# Editing a helical minibinder against a Flavobacteriales thioesterase

The starting design was a 71-residue, three-helix minibinder that lay against the helical N-terminal region of a thioesterase from Flavobacteriales.

Target sequence: MKITKRSIRYFTLLKLPLVFFSGIRITNINADGVEASVKLKWINQNPFRSMFWAVQGMAAELTSGVLLMREIETRKSSISMLLVETKASFSKKAKGKIRFTCDQVKDAKELIDKAISSGDGQRHWFTSIGLDENGDEVSRFQFHWSVKSKS

Starting design: NEDKEDAKEVVKEALKEMGIEADAEEVVDAIDEEAAELYKELGVTDEEEKEEIDDSVLTKYFILLLKQKNQ

In silico complex, binder last:
């Protein structure tokens, strides 16, 4: 699968419908990283009229997941991905439109290359930072991804 | 949004996994055509509004495909 905003939109509907219907979309995929956005909506709020933490987590996770998927696809490799551990901190109520960004492009390339060359599972921590419309950090997620060649 | 090859591959793989008999190119074309018609009918020029229309049309076709499978 070619990794573009459009292909990911189809992919989330068809394979990750919870992500799609929560209102999460990829807004940027480039040389510097991956950005996702999600707007506070009735369907994705908590009982305190701010964004449910798990919706933030899904948007954040998607940014690092798409980085890895791109490197896997670019190398035409068959690699499994497994999330092993996640950590999160929340510093501000998430209201309005929240943007999550992962800029660890080099780390993604190195991780996939190492998984291919070694034939063993490889792990690395990826950070995704959520900013509101004022540019304030509302949350910060870390994902410990494990990748392994399927061959 | 002008290159359909990326969307066709995703749809083709998904249709195969779901066991649905449908042409991936026809599905993508139909989605694009209906979305473009809706932009025109509703006078939508804002990119965020277009994205919401795209999502609605995409969702509609996915529902139709699931109904086809379940029959």
């Amino acid at each position: 699968m070619k990794i573009t905003k459009r292909s990911i939109r189809y992919f989330t509907l068809l394979k990750l419908p919870l992500v799609f219907f929560s209102g999460i979309r990829i807004t940027n995929i480039n040389a510097d990283g991956v950005e996702a956005s999600v707007k506070l909506k009735w369907i994705n709020q908590n009982p305190f009229r701010s964004m449910f933490w798990a919706v933030q987590g899904m948007a954040a996770e998607l940014t690092s997941g798409v980085l890895l998927m791109r490197e896997i696809e670019t190398r035409k490799s068959s690699i499994s991905m497994l999330l092993v551990e996640t950590k999160a901190s929340f510093s501000k109520k998430a209201k309005g439109k929240i943007r999550f960004t992962c800029d660890q492009v080099k780390d993604a390339k190195e991780l996939i290359d190492k998984a291919i060359s070694s034939g063993d599972g490889q792990r690395h921590w990826f950070t995704s930072i959520g900013l509101d419309e004022n540019g304030d950090e509302v949350s910060r997620f870390q994902f410990h991804w494990s990748v392994k060649s399927k061959s | 949004n002008e290159d359909k090859e990326d969307a066709k591959e995703v749809v083709k793989e998904a249709l195969k996994e779901m066991g649905i008999e449908a042409d991936a190119e026809e599905v993508v074309d139909a989605i694009d055509e209906e979305a473009a018609e809706l932009y025109k009918e509703l006078g939508v020029t804002d990119e965020e509004e277009k994205e919401e229309i795209d999502d609605s049309v995409l969702t509609k076709y996915f529902i139709l495909l699931l109904k086809q499978k379940n029959q």

Binder residues Ala7, Val10, Val11 and Ala14 (helix 1), Val28 and Ile31 (helix 2), and Leu58, Thr59 and Phe62 (helix 3) covered a hydrophobic patch formed mainly by target Tyr10, Phe11, Leu13, Leu14, Phe20 and Phe21. Around it, acidic side chains paired with target Arg6, Arg9, Lys15, Arg25 and Lys97. Below, residues belong to the binder unless assigned to the target.

All structures and binding effects were computed with a model, not measured.

## Round 1

E2Q+E17Y+E51F was predicted to bind far worse than the starting design, and the variant could not be placed reliably. Glu2 had only grazed target Arg6, but Glu17 in helix 1 and Glu51 in helix 3 had formed salt bridges with target Lys15 and Arg25, respectively. Neutral aromatic rings cannot replace those charge pairs, which may explain the loss.

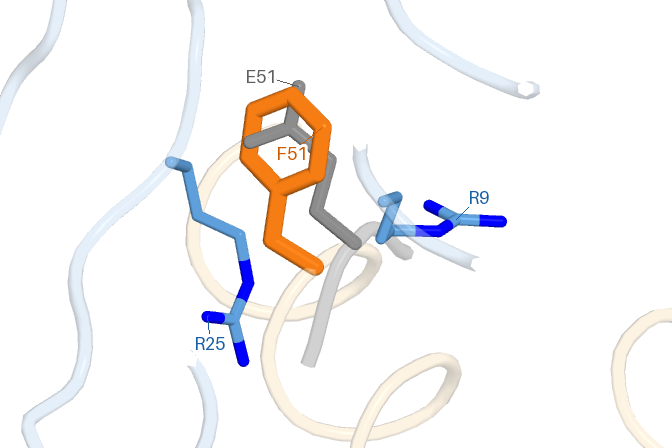
E51F near target Arg9 and Arg25, with the old side chain gray, the new one orange and target residues blue. Each close-up shows one of several predicted models, with close polar atoms joined by dashes; the description keeps to bonds found in a majority of the models.

## Round 2

V10I+A14V+K16E left predicted binding about the same, so the starting design remained the running best. In helix 1, Ile10 still touched target Met1 and Phe11 but exchanged target Tyr10 for Lys15, while Val14 stayed on target Leu14. Position 16 made no lasting contact either way, and Asp6 gained a salt bridge with target Arg6. Slightly larger aliphatic groups seemed tolerated here, without evident benefit.

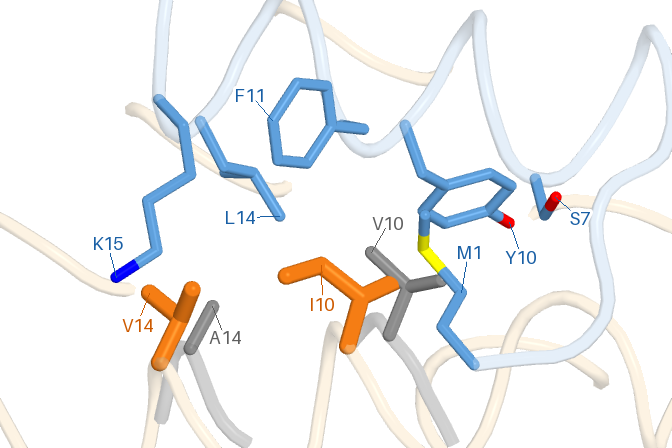
V10I+A14V with target Met1, Ser7, Tyr10, Phe11, Leu14 and Lys15.

## Round 3

D54T+F62Y was expected to enhance affinity and became the running best. In helix 3, Thr54 rested against target Arg9, where Asp54 had lacked a stable partner. Tyr62 kept the ring contact with target Leu13 and traded target Leu14 for Phe21. Glu51 moved its salt bridge from target Arg25 to Arg9, and Glu48 lost its bridge to target Lys97. Added packing around the arginine may have helped, though neither edit was tested alone.

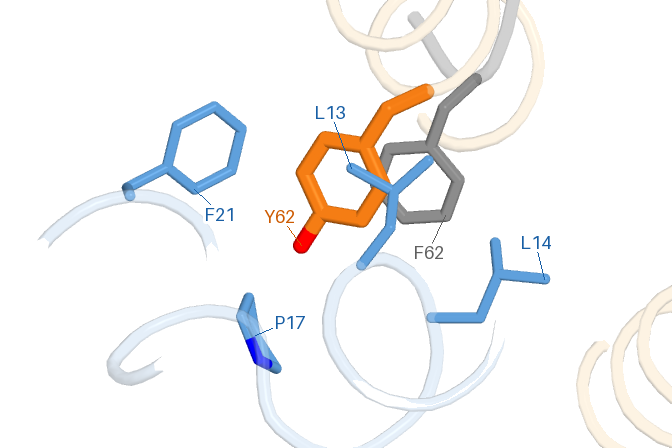
F62Y with target Leu13, Leu14, Pro17 and Phe21.

## Round 4

V11I+E48R+D55I ranked far worse than the running best and gave no dependable pose. Val11 had contacted target Tyr10, Glu48 had paired with target Lys39, and Asp55 had bridged target Arg9 and Arg25. Reversing one negative charge and removing another probably left helix 3 poorly matched to this basic surface.

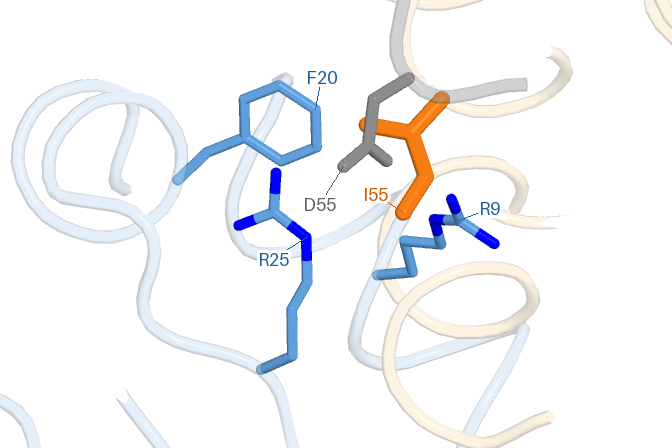
D55I laid onto the earlier design's pose, with target Arg9, Phe20 and Arg25.

## Round 5

V11I+I31L+D32E was predicted to diminish binding sharply, leaving the binder's placement uncertain. Val11 in helix 1 and Ile31 in helix 2 had both pressed against target Tyr10, while Asp32 paired with target Arg6. Each edit preserved chemical character, so the result suggested that side-chain length and branching matter in this region.

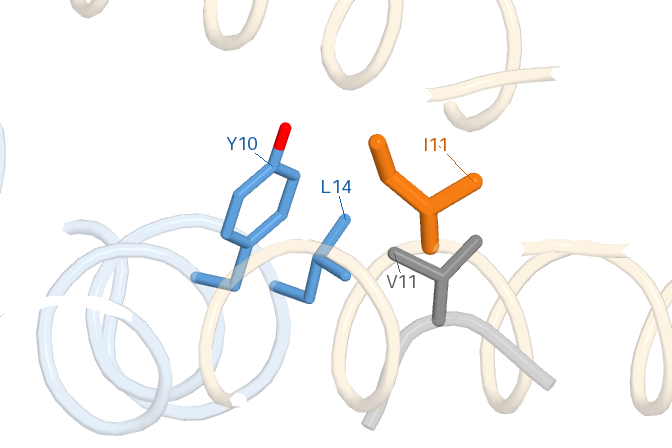
V11I superposed on the earlier design's pose, with target Tyr10 and Leu14.

## Round 6

V28K+E51Y+D55G was far inferior by the score, and no convincing complex emerged. Glu51 and Asp55 had both paired with target Arg9, and both charges were removed. Lysine also replaced a helix 2 valine that had brushed target Arg6 and Tyr10. Lost salt bridges, charge repulsion and the tendency of glycine to loosen helices could all have contributed.

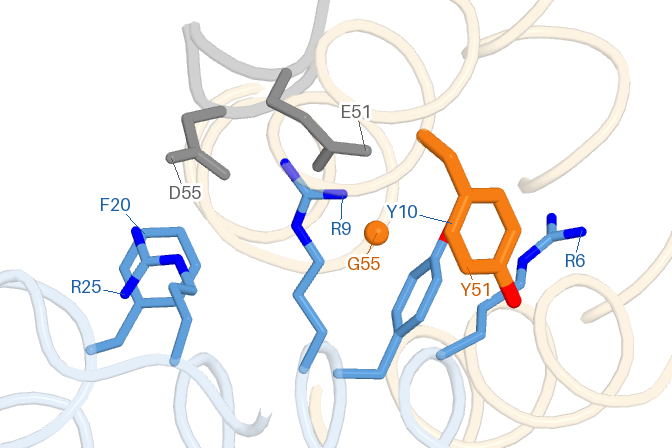
D55G+E51Y laid onto the earlier design's pose, with target Arg6, Arg9, Tyr10, Phe20 and Arg25.

## Round 7

E9A+T54E+Y62E was expected to reduce affinity greatly, with no reliable binding mode. Glu9 in helix 1 had hydrogen-bonded to the backbone of target Met1, Thr54 had touched target Arg9, and Tyr62 had covered target Leu13 and Phe21. A carboxylate is costly to bury against such nonpolar residues, making Glu62 a plausible but unproven cause.

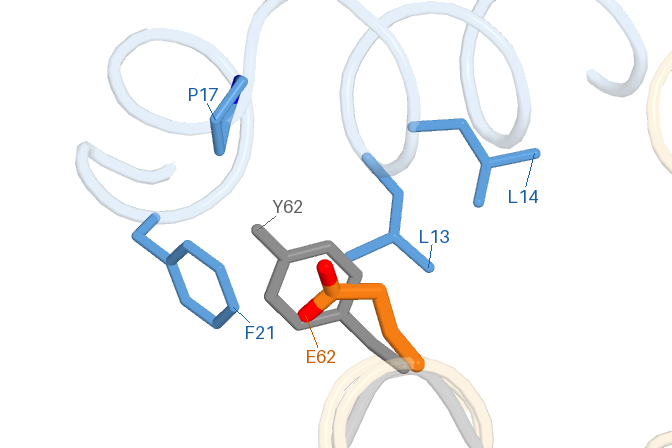
Y62E with target Leu13, Leu14, Pro17 and Phe21.

## Round 8

L58I+T59V was predicted to bind far worse. Leu58 had reached from helix 3 to target Arg9, Tyr10, Leu13 and Phe20, whereas Ile58 lost the latter two. Val59 added target Phe20 to its contact with target Phe21. Tyr62 shifted from target Phe21 to Leu14, and both Thr54's packing and Glu51's backbone hydrogen bond with target Arg9 disappeared. Isoleucine branches close to the backbone and may have filled this central site poorly.

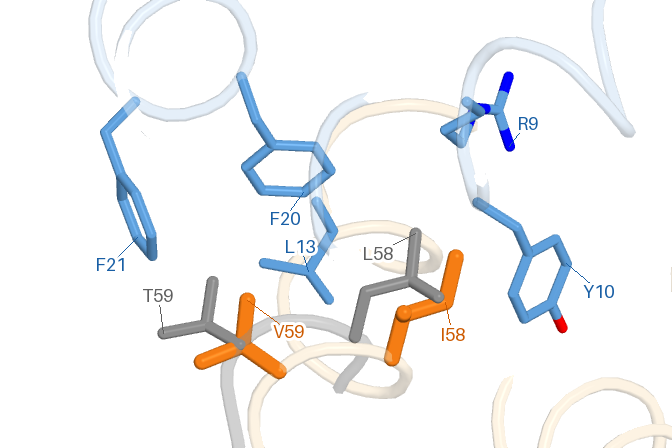
L58I+T59V with target Arg9, Tyr10, Leu13, Phe20 and Phe21.

## Round 9

E9A+L15V+E51A ranked much worse. Ala51 gave up the salt bridge and backbone hydrogen bond with target Arg9 and only skimmed target Arg25. Ala9 lost the bond to target Met1, Val10 left target Phe11, and position 15 stayed off the interface. Thr54 and Leu58 also parted from target Arg9, suggesting that an acid at 51 helped hold that arginine against the binder.

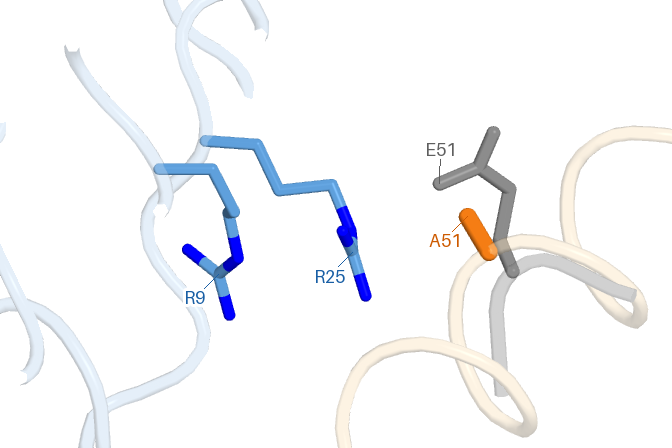
E51A with target Arg9 and Arg25.

## Round 10

T54K+L58M made little difference to predicted binding and was not kept. Flexible, unbranched Met58 preserved all of leucine's partners. Lys54 lost threonine's packing against target Arg9 and brought a positive charge near target Arg6, while Glu51 switched from target Arg9 to Arg25. Methionine appeared to fit, although opposing effects of the two edits could have cancelled.

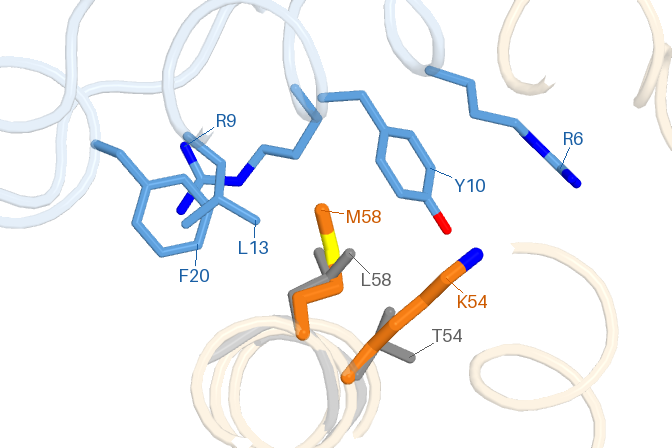
L58M+T54K with target Arg6, Arg9, Tyr10, Leu13 and Phe20.

## Round 11

For D6R+E51W+L58F, a large drop in affinity was expected, and the pose was unresolved. Asp6 in helix 1 had hydrogen-bonded to target Thr4 and touched target Ser7, while Glu51 had paired with target Arg9. The edits made the binder more positive against a basic surface, and a rigid ring may have crowded the site that Leu58 had filled.

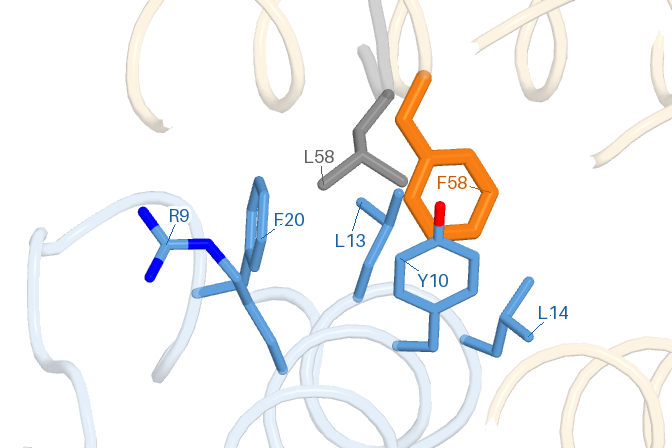
L58F with target Arg9, Tyr10, Leu13, Leu14 and Phe20.

## Round 12

E17D+V28T+E51D was inferior to the running best by the score. The shorter acids, Asp17 and Asp51, kept their respective salt bridges with target Lys15 and Arg9. The more polar Thr28 settled against target Tyr10 as Val10 lost that contact, and Asp3 and Asp6 gained interactions with target Arg6. These mixed changes did not clearly explain the decline.

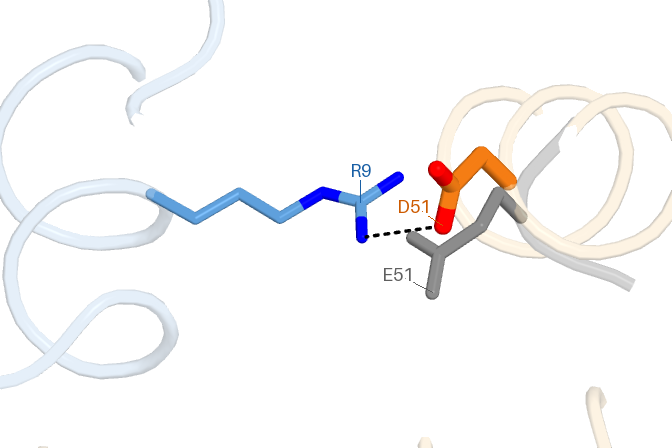
E51D beside target Arg9.

## Round 13

E51D+E52D+L58M was predicted to boost binding and was carried forward. Asp51 retained the polar bonds with target Arg9 and also packed against it. Asp52 formed a salt bridge with target Arg25, where Glu52 had had no steady partner, and Met58 kept leucine's contacts. A fuller set of charge pairs along helix 3 offered a likely explanation, but no edit was isolated.

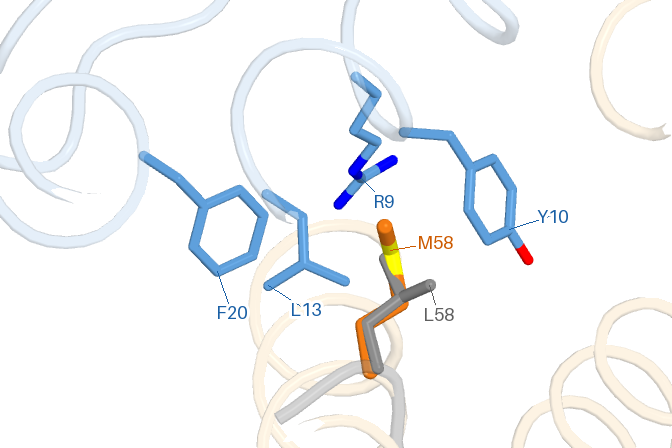
L58M with target Arg9, Tyr10, Leu13 and Phe20.

## Round 14

E13Y+D51W+D55H ranked far worse than the new running best. Tyr13 in helix 1 lost glutamate's salt bridge with target Lys15. Trp51 lay against target Arg9 and Arg25, and His55 hydrogen-bonded to the backbone of target Phe20, but the salt bridges from positions 51, 52 and 55 all vanished. The new contacts apparently could not compensate for the missing charge pairs.

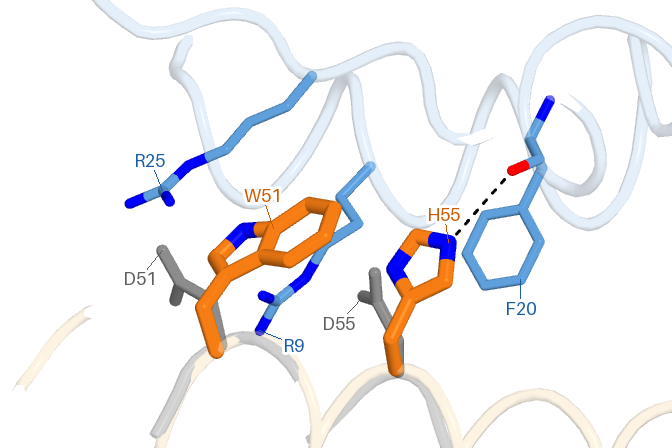
D55H+D51W with target Arg9, Phe20 and Arg25.

## Round 15

D6A+E13S+E26A was predicted to bind better and became the running best. Ala6 touched target Lys2 as Asp6 had, and Glu2 gained a salt bridge with that lysine. Ser13 surrendered the bridge with target Lys15, while position 26 in helix 2 remained outside the interface. Alanine may have steadied the helices, but the contacts alone did not account for the gain.

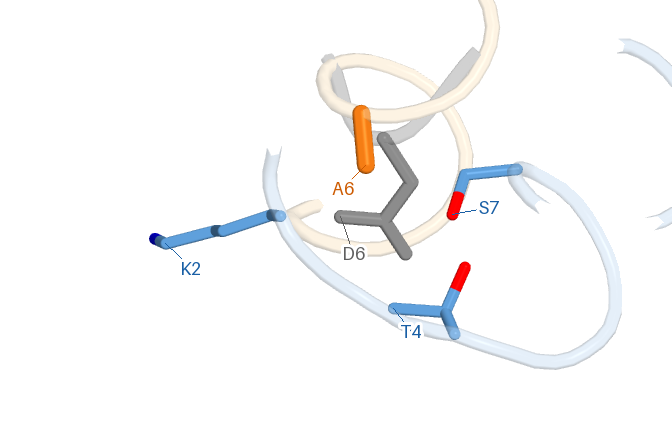
D6A with target Lys2, Thr4 and Ser7.

## Round 16

With I20V+A36E+K69A, expected affinity was essentially unchanged, and the running best stood. The positions lay in a loop, helix 2 and helix 3, respectively, and none engaged the target consistently before or after. Ser13 gained a hydrogen bond to target Lys15 without evident benefit.

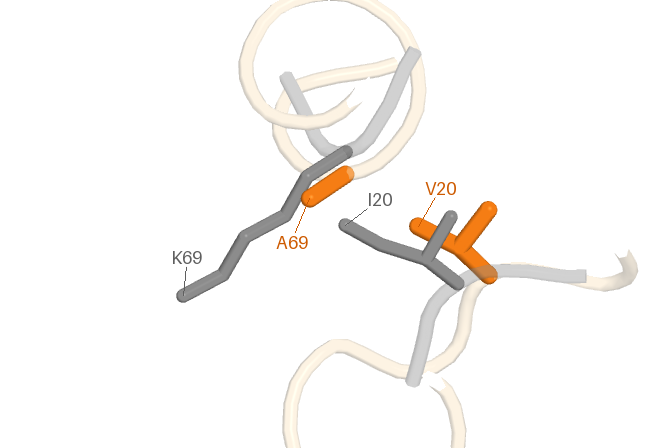
I20V+K69A, with no target residue near enough to be drawn.

## Round 17

A7E+V28I+D52Q was expected to reduce affinity. Glu7 in helix 1 kept alanine's contacts with target Arg6 and Tyr10 and added a salt bridge to that arginine, while Ile28 stayed on target Tyr10. However, neutral Gln52 lost the bridge with target Arg25, Asp3 released target Thr4 and Arg6, and Val10 left target Ser7. Those losses seemingly outweighed the new pairing.

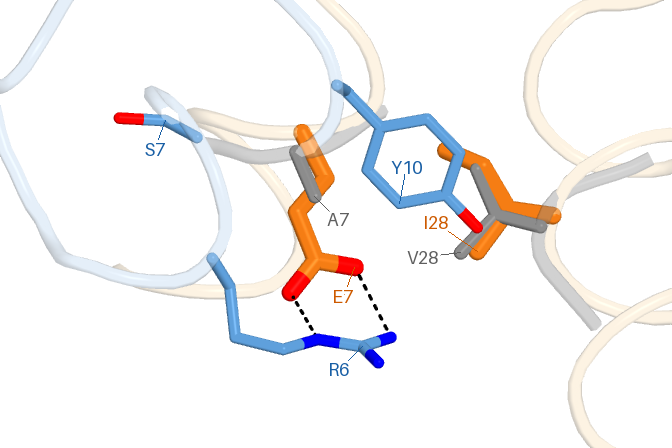
A7E+V28I with target Arg6, Ser7 and Tyr10.

## Round 18

D3H+D55F+Y62I was predicted to diminish binding severely and yielded no trustworthy pose. Asp3 had hydrogen-bonded to target Thr4, Asp55 had bridged target Arg9 and Arg25, and Tyr62 had spanned target Leu13, Leu14 and Phe21. Although position 55 bordered target Phe20, its charge probably mattered more than added hydrophobic surface, and isoleucine lacks tyrosine's reach.

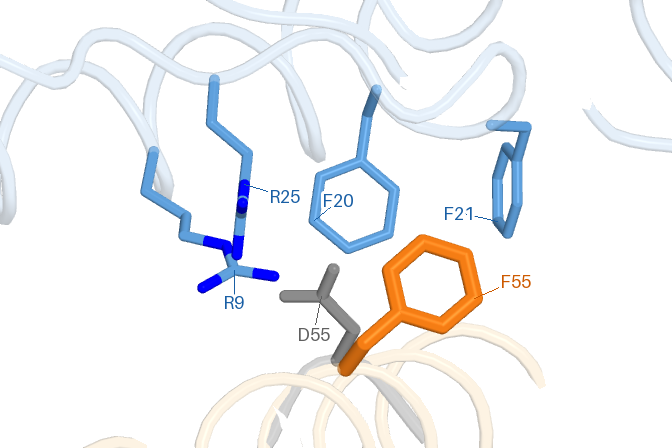
D55F with target Arg9, Phe20, Phe21 and Arg25.

## Round 19

D3E+A6I+M58W ranked far worse, and the binder could not be positioned with confidence. Asp3 and Ala6 had met target Thr4 and Lys2, respectively, while Met58 had nestled among target Arg9, Tyr10, Leu13 and Phe20. Every replacement was larger, so crowding was a reasonable inference, particularly for tryptophan at the center of the interface.

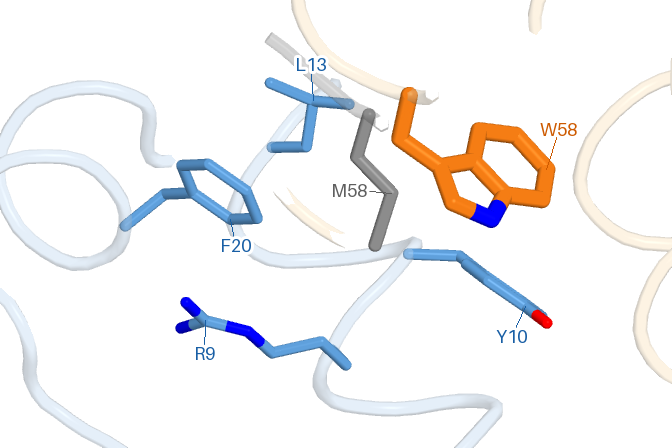
M58W with target Arg9, Tyr10, Leu13 and Phe20.

## The final design

The overall best came from round 15 and was predicted to bind far better than the start, with a confidently modelled interface. It combined D54T+F62Y, E51D+E52D+L58M and D6A+E13S+E26A.

Final design: NEDKEAAKEVVKSALKEMGIEADAEAVVDAIDEEAAELYKELGVTDEEEKDDITDSVMTKYYILLLKQKNQ

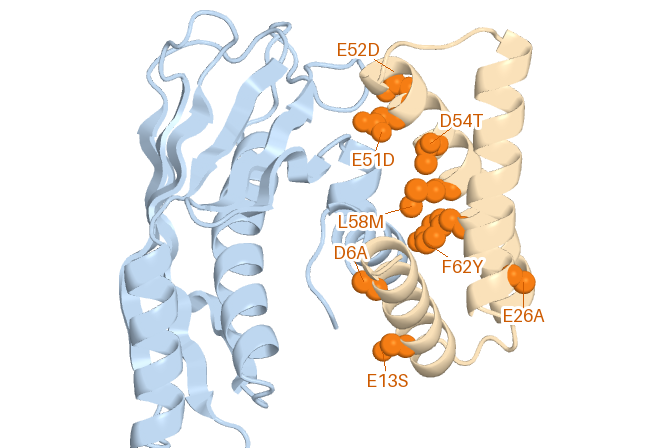
The final complex, with the target pale blue, the binder pale orange and side chains that differ from the start as orange spheres.

## What this target wants from a binder

Because edits always came in groups, preferences at single positions remain inferences. The predictions favored an acidic stretch on helix 3, with Asp51, Asp52 and Asp55 facing target Arg9 and Arg25 and a small, neutral Thr54 alongside. Glu2, Glu17, Asp32 and Glu48 completed the charged rim, pairing with target Lys2, Lys15, Arg6 and Lys39, respectively.

Within that rim, the predictions favored methionine or leucine at 58 and an aromatic ring at 62 over target Leu13, Leu14 and Phe21. Compact nonpolar residues at 7, 10, 11, 28 and 31 enclosed target Tyr10.

The predictions argued against removing the acid at 51 or 55, placing isoleucine or an aromatic residue at 58, giving up the ring at 62, or enlarging Val11 to isoleucine. Every variant containing one of those changes ranked far worse.